# Side chain by side chain: a minibinder for a DUF4936 protein

The target was a DUF4936 domain-containing protein from Burkholderiales.

Target sequence: MKDLYIYYQVKEEHAQALEARVRALQAKLAAASGVAPQLKRRPDAKDGLQTWMEIYPVVGEGFAELLVSASDEAGLLSLTAGARHTEVFMDLPPCA

Starting minibinder: QSRRARAAEEAKRRFRAAAQAAQRMSLEEGLRLMRVFFRGLREEAEELFAGEEEEEEEEGDISRREYLNRIDGGEWIFEVALRMAEERRRRQ

This is the structural model for those sequences.
């Protein structure tokens, strides 16, 4: 199982519209797959840009492709400042 | 292809290795590793984009702004991932 992280920048003028689209997209993904998505923002803007992170913990094979398709359909790139960047982490084994 | 693109791919491999190591540490130790690792990446970026090379307009090449933005985003993801791993351990 993997944790999927997406980060990007957002102009302050687009933040409200983008949040609405991301929240709607995340609600659909949660309903369809059971993922518990999160959306976070850095507290300080820099040069009129906010930095956001979407988190999709404990996802299986194919979820990243599903997210790309859903993000394209929702038109998220029309509201971001630049590309969406993806990182993947594996679950850690139990310590004991 | 380009020198800067190759550096970005190598940094990603090193990021993955560092993150995997840090996830096996205590939260405090992992965050310390993170700070050292990303300080090093930023220093390397300064050298990578120093000088008079005309690469800002080359097709397919990564800009200084984009490269540094990826470092900043990676560091934030690294921290969040470490804190999530700590949270999961407490729930057991």
């Amino acid at each position: 199982m993997k944790d999927l992280y997406i980060y990007y920048q957002v102009k302050e003028e687009h933040a409200q519209a983008l949040e609405a689209r991301v929240r709607a997209l995340q609600a659909k993904l949660a309903a369809a797959s059971g993922v518990a998505p999160q959306l976070k923002r850095r507290p300080d803007a820099k040069d009129g840009l906010q930095t956001w992170m979407e988190i999709y913990p404990v996802v299986g094979e194919g979820f990243a492709e599903l997210l790309v398709s859903a993000s394209d359909e929702a038109g998220l790139l029309s509201l971001t400042a630049g590309a969406r960047h993806t990182e993947v982490f594996m679950d850690l084994p139990p310590c004991a | 292809q380009s020198r800067r693109a190759r550096a970005a791919e190598e940094a990603k491999r090193r990021f993955r290795a560092a993150a995997q190591a840090a996830q096996r540490m205590s939260l405090e130790e992992g965050l310390r590793l993170m700070r050292v690792f990303f300080r090093g990446l930023r220093e390397e970026a300064e050298e990578l984009f120093a000088g008079e090379e005309e690469e800002e307009e080359e097709e397919g090449d990564i800009s200084r702004r984009e490269y540094l933005n990826r470092i900043d985003g990676g560091e934030w993801i690294f921290e969040v991932a470490l804190r999530m791993a700590e949270e999961r351990r407490r729930r057991q």

Everything said here about structures and binding comes from computational prediction, not measurement.

## Helix 3 and the tip of helix 1

Carrying M84Q, the first design was predicted to bind about as well as the starting binder. In helix 3, M84 had rested against the target's Y5 and I55, whereas glutamine hydrogen-bonded to target Q38. The polar contact may have made up for the lost packing. The starting sequence remained the baseline, the best design so far and the parent of the next.

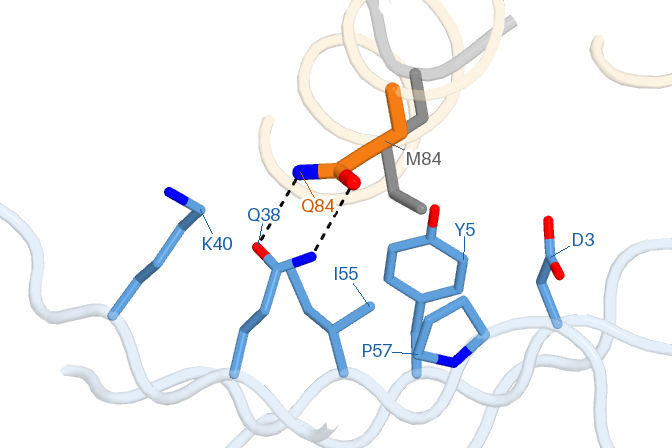
M84Q near target Y5, Q38 and I55, with the old side chain in gray, the new one in orange and target residues in blue. Throughout, dashed lines are the polar contacts of just the one model drawn; the text follows the consensus of the predictions, so the two can differ.

The paired replacements E54L and A81R had a favorable effect on predicted binding. Binder position 54, in a loop, made no lasting target contact as either residue. A81 had packed against target Y5 and F89, and arginine kept that packing while adding a hydrogen bond to Y5 and a salt bridge to target D3. Elsewhere, binder K12 gained a salt bridge to target E87, while binder V80 and M84 lost some packing. Arginine looks the likelier contributor, but neither replacement was tested alone. Both entered the baseline.

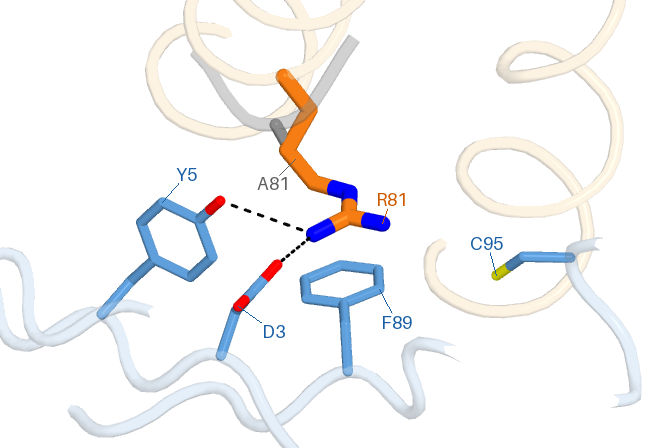
A81R beside target D3, Y5 and F89.

Bearing Q23M, the binder was expected to hold the target far less strongly. Q23, in helix 1, had no stable target contact in this baseline, yet with methionine the complex could not be modelled reliably. The contacts did not explain the drop.

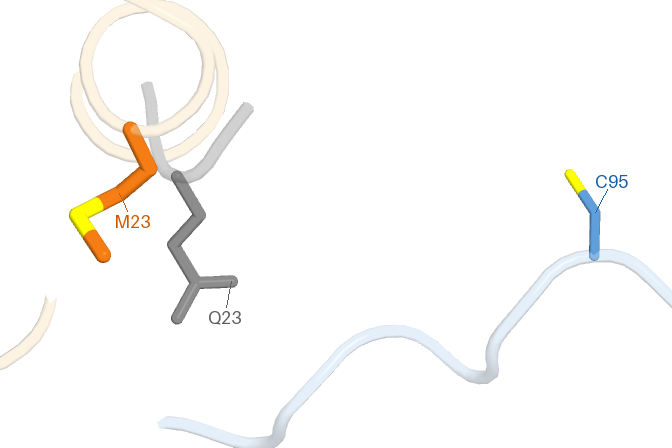
Q23M shown with target C95.

With W76F, predicted binding held about level. The binder's tryptophan had lain against target K40, R41, R42, T51, W52 and M53, and phenylalanine reached all but W52. A smaller nonpolar ring apparently sufficed in this setting, but the baseline kept W76.

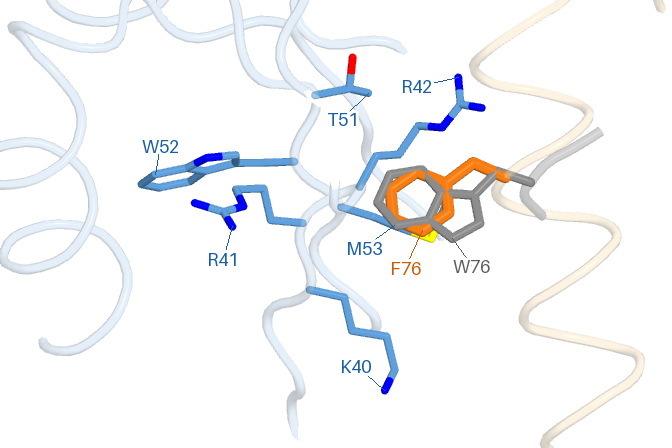
W76F among target K40, R41, R42, T51, W52 and M53.

W76Y seemed to hurt modelled binding badly. Of the target patch that tryptophan had covered, tyrosine touched only R42 and M53. Tyrosine differs from phenylalanine by just a hydroxyl, so that polar group may have been hard to accommodate. Burying a hydroxyl is costly unless it finds a hydrogen-bond partner.

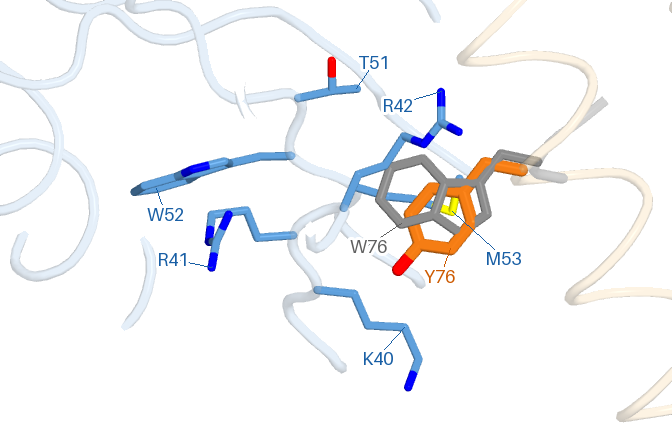
W76Y with target K40 to R42 and T51 to M53.

## Along helix 1

With Q20W in place, the binder was predicted to bind far worse than the baseline. Q20 had only grazed target F89 and M90. Tryptophan settled against target L92, but the salt bridge from binder K12 to target E87 disappeared. Making room for the bulky ring may have shifted the helix.

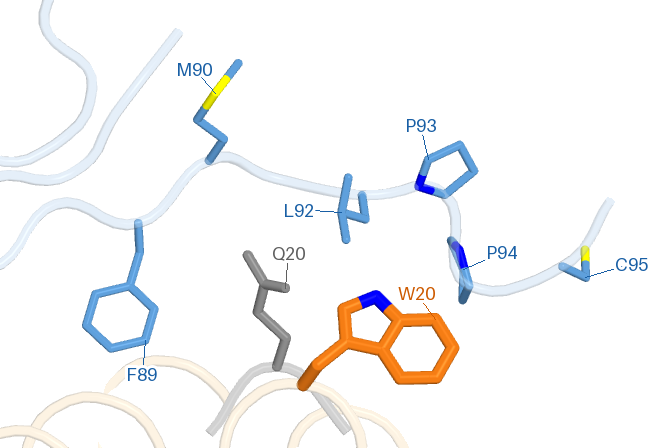
Q20W near target F89, M90 and L92.

The computed effect of K12N together with Q23Y was strongly unfavorable. Binder K12 had packed against target E87 and formed a salt bridge with it, while Q23 had no regular partner. The design gave no trustworthy binding pose. Neutral asparagine cannot form that salt bridge, but changing position 23 alone had already proved costly, so either replacement could have been responsible.

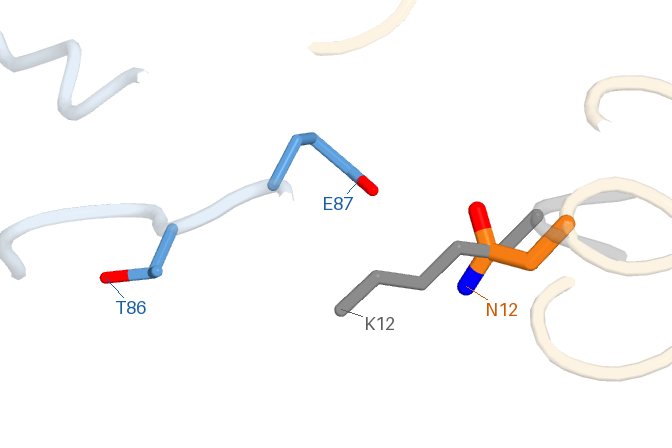
K12N beside target T86 and E87, with the variant laid onto the earlier design's pose.

## Around the target's D3, D91 and L92

Bearing M84K, the binder gripped the target more strongly in the predictions. Methionine by now only brushed target Y5, whereas lysine formed salt bridges with target D3 and D91. Binder R81 also gained a salt bridge to D91, and binder Q23 packed against target L92 and hydrogen-bonded to its backbone. Neutral glutamine at position 84 had brought no gain in the starting binder, which suggests that positive charge was what suited this acidic patch. M84K joined the baseline.

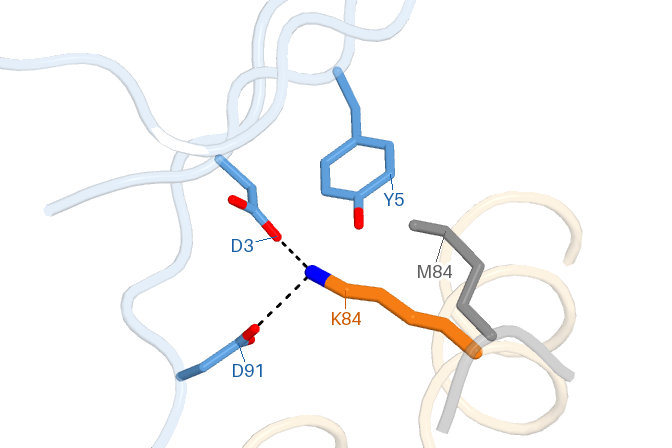
M84K with target D3, Y5 and D91.

When Q23E was introduced, predicted binding worsened sharply. Glutamine had touched target D91 and L92 and bonded to the L92 backbone, but glutamate held no lasting contact. Binder K84 also lost its salt bridge to D91, among other losses, although binder D72 gained a backbone hydrogen bond to target R42. Glutamate lacks glutamine's hydrogen-bond donor, and D91 may also have repelled its charge.

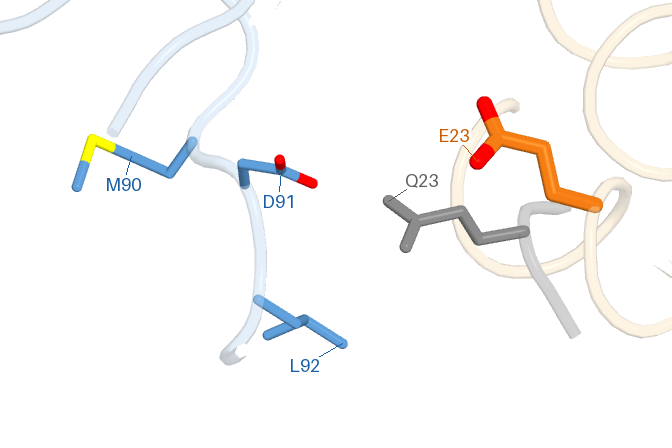
Q23E beside target M90, D91 and L92.

E66Q combined with R81Y appeared to hurt computed binding. Binder position 66 lost its hydrogen bond to target H85. Tyrosine at 81 still packed against target Y5 and F89 and found hydrogen bonds to target M90 and D91, but gave up arginine's salt bridges to D3 and D91. Helix 3 gained packing elsewhere while helix 1 lost contacts. The loss of charge pairing is a plausible cause, though it cannot be separated from the change at 66.

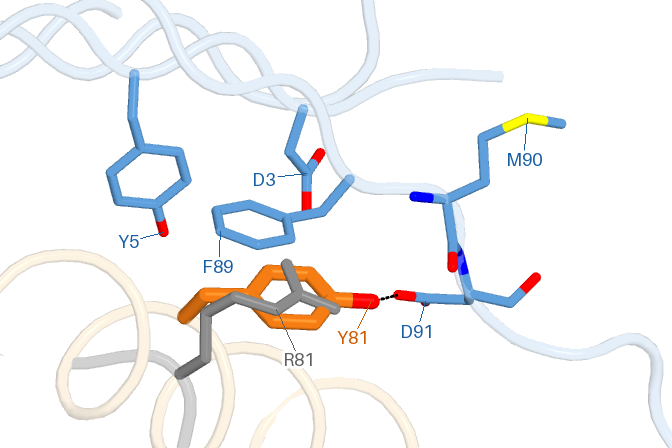
R81Y among target D3, Y5, F89, M90 and D91.

## Helices 1 and 3 across the target's strands and loops

Carrying W76Y, this time alongside K84, the binder was predicted to bind far worse than the baseline. Tryptophan's broad contact with target K40 to R42 and T51 to M53 gave way to a complex with no dependable arrangement. This again suggested a poorly tolerated hydroxyl.

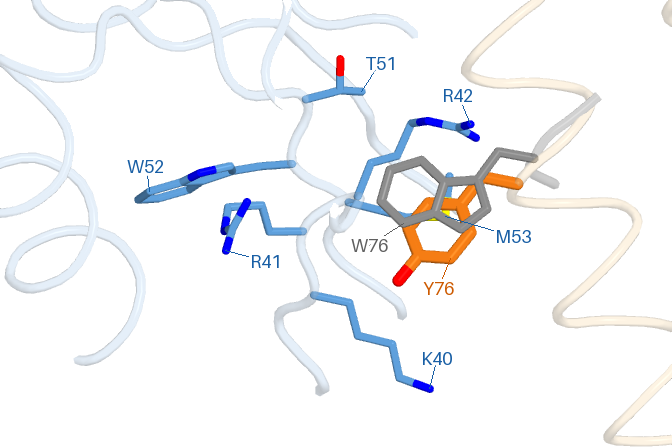
W76Y shown with target K40, R41, R42, T51, W52 and M53.

The predicted effect of I77L was highly unfavorable. The binder's isoleucine had nestled among target Y5, Y7, M53, E87 and F89, and leucine lost touch with Y7. Binder V80 gained packing against M53, but binder K12 and R81 lost their salt bridges to target E87 and D3, respectively, and Q23 lost its bond to the target backbone. Leucine and isoleucine are equal in size but branch differently, so this site probably selects for shape.

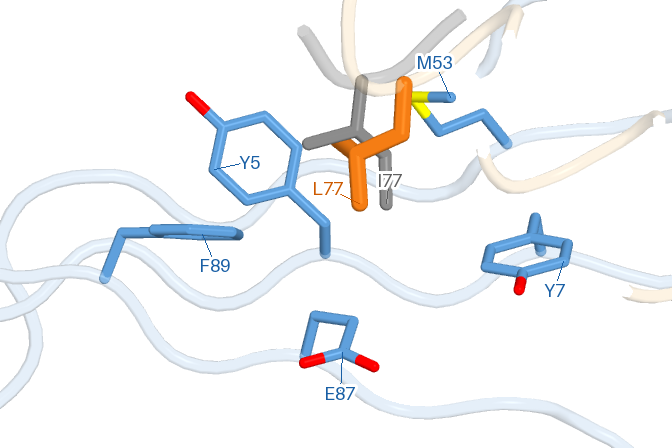
I77L against target Y5, Y7, M53, E87 and F89.

Bearing Q20F, the binder was expected to bind less strongly. Glutamine had lightly touched target M90 and L92, and phenylalanine packed against L92. The contacts offered no clear reason for the decline, though neither aromatic residue tried here had helped.

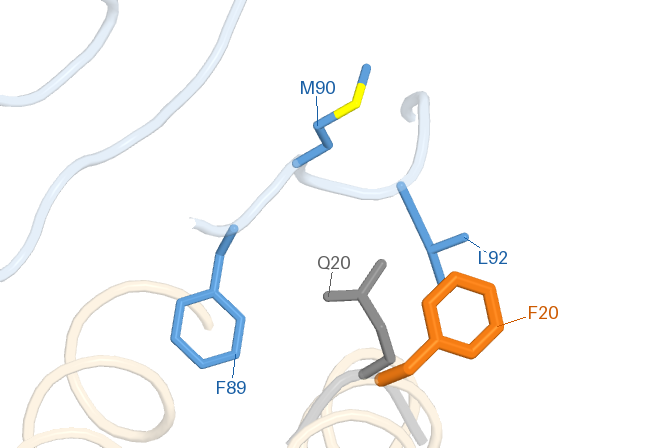
Q20F near target F89, M90 and L92.

When W76F was repeated on this baseline, modelled binding fell steeply. As before, phenylalanine kept all of tryptophan's target partners except W52, but now binder R81 also lost its salt bridge to target D91. That bridge had appeared with M84K, so the newer arrangement may have been more sensitive to the ring at 76. A replacement tolerated in one sequence need not be tolerated in the next.

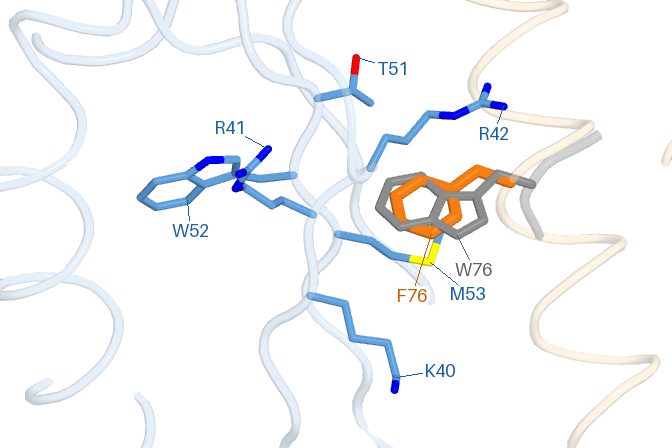
W76F beside target K40 to R42 and T51 to M53.

Q23I together with I77H seemed very damaging to predicted binding. The pair removed both the amide that bonded to the backbone of target L92 and the isoleucine seated on the target's strands. No reliable pose emerged. Polar histidine may have fitted that largely nonpolar seat poorly, but this design could not divide the blame.

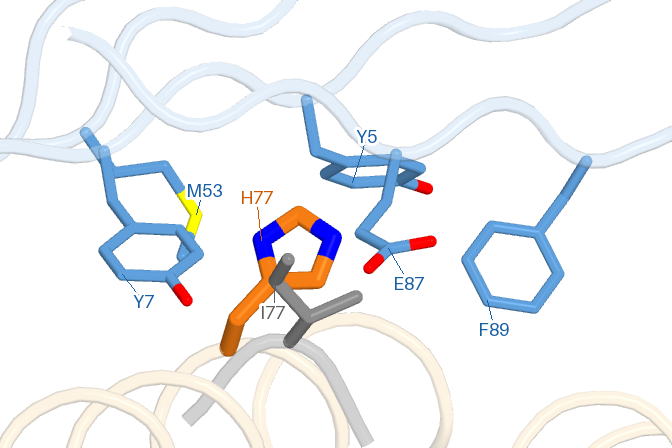
I77H with target Y5, Y7, M53, E87 and F89, the variant overlaid on the earlier design's pose.

Carrying W76M, the binder was predicted to bind better than the baseline. Methionine kept the packing against target K40, R41, R42 and M53 while letting go of T51 and W52. Binder R16 gained a hydrogen bond to the backbone of target V88, and binder D72 packed against target R42, although the binder's own R42 came close to that same positive residue. Perhaps a flexible nonpolar chain let the surrounding interface settle in a way the rigid rings did not. W76M was carried forward.

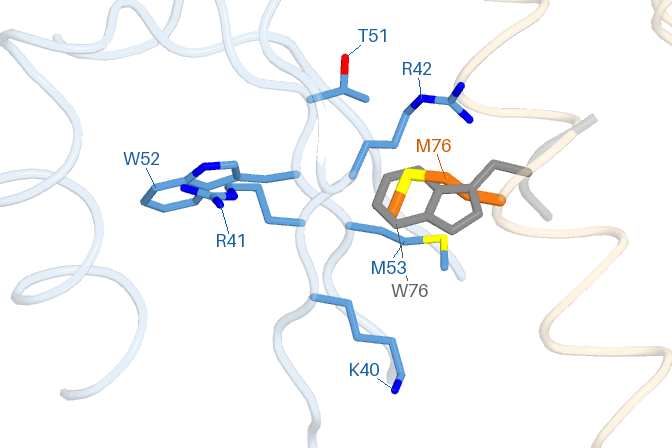
W76M among target K40, R41, R42, T51, W52 and M53.

On its own, Q23I had a strongly unfavorable effect on computed binding. Isoleucine still packed against target L92 but could not make glutamine's hydrogen bond to its backbone, and binder D72 lost a salt bridge to target R42. The missing hydrogen bond may have mattered, but it cannot be the whole story at this position, since Q23M fared badly in a baseline that lacked it.

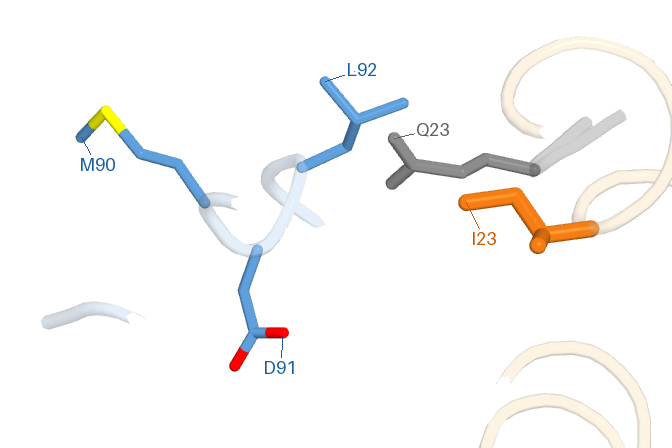
Q23I beside target M90, D91 and L92.

## The whole interface

The best design carried E54L, W76M, A81R and M84K. It was predicted to bind far better than the starting binder, and its interface was modelled with confidence.

Final sequence: QSRRARAAEEAKRRFRAAAQAAQRMSLEEGLRLMRVFFRGLREEAEELFAGEELEEEEEGDISRREYLNRIDGGEMIFEVRLRKAEERRRRQ

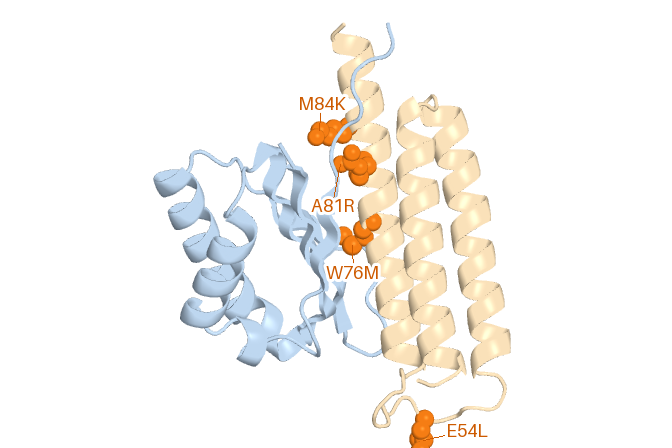
The final complex, with the target in pale blue, the binder in pale orange and the side chains that differ from the start as orange spheres.

For this target, the predictions favor a nonpolar center on binder helix 3. That means isoleucine at 77 against target Y5, Y7, M53 and F89, with V80 packing nearby and flexible methionine at 76 against target K40 to R42 and M53.

Around that center, they favor complementary charges. In the best design, binder R81, K84 and R88 faced the acidic patch of target D3 and D91, with the clearest evidence for lysine at 84. Binder K12 and R16 paired with target E87, and binder D72 and E75 with target R42. On helix 1, glutamine at 23, beside target L92, outperformed every alternative tried.

The predictions argue against aromatic residues at binder position 20, tyrosine at 76 and even the modest change to leucine at 77. Phenylalanine at 76 is also a risk, since it was tolerated only before K84 arrived.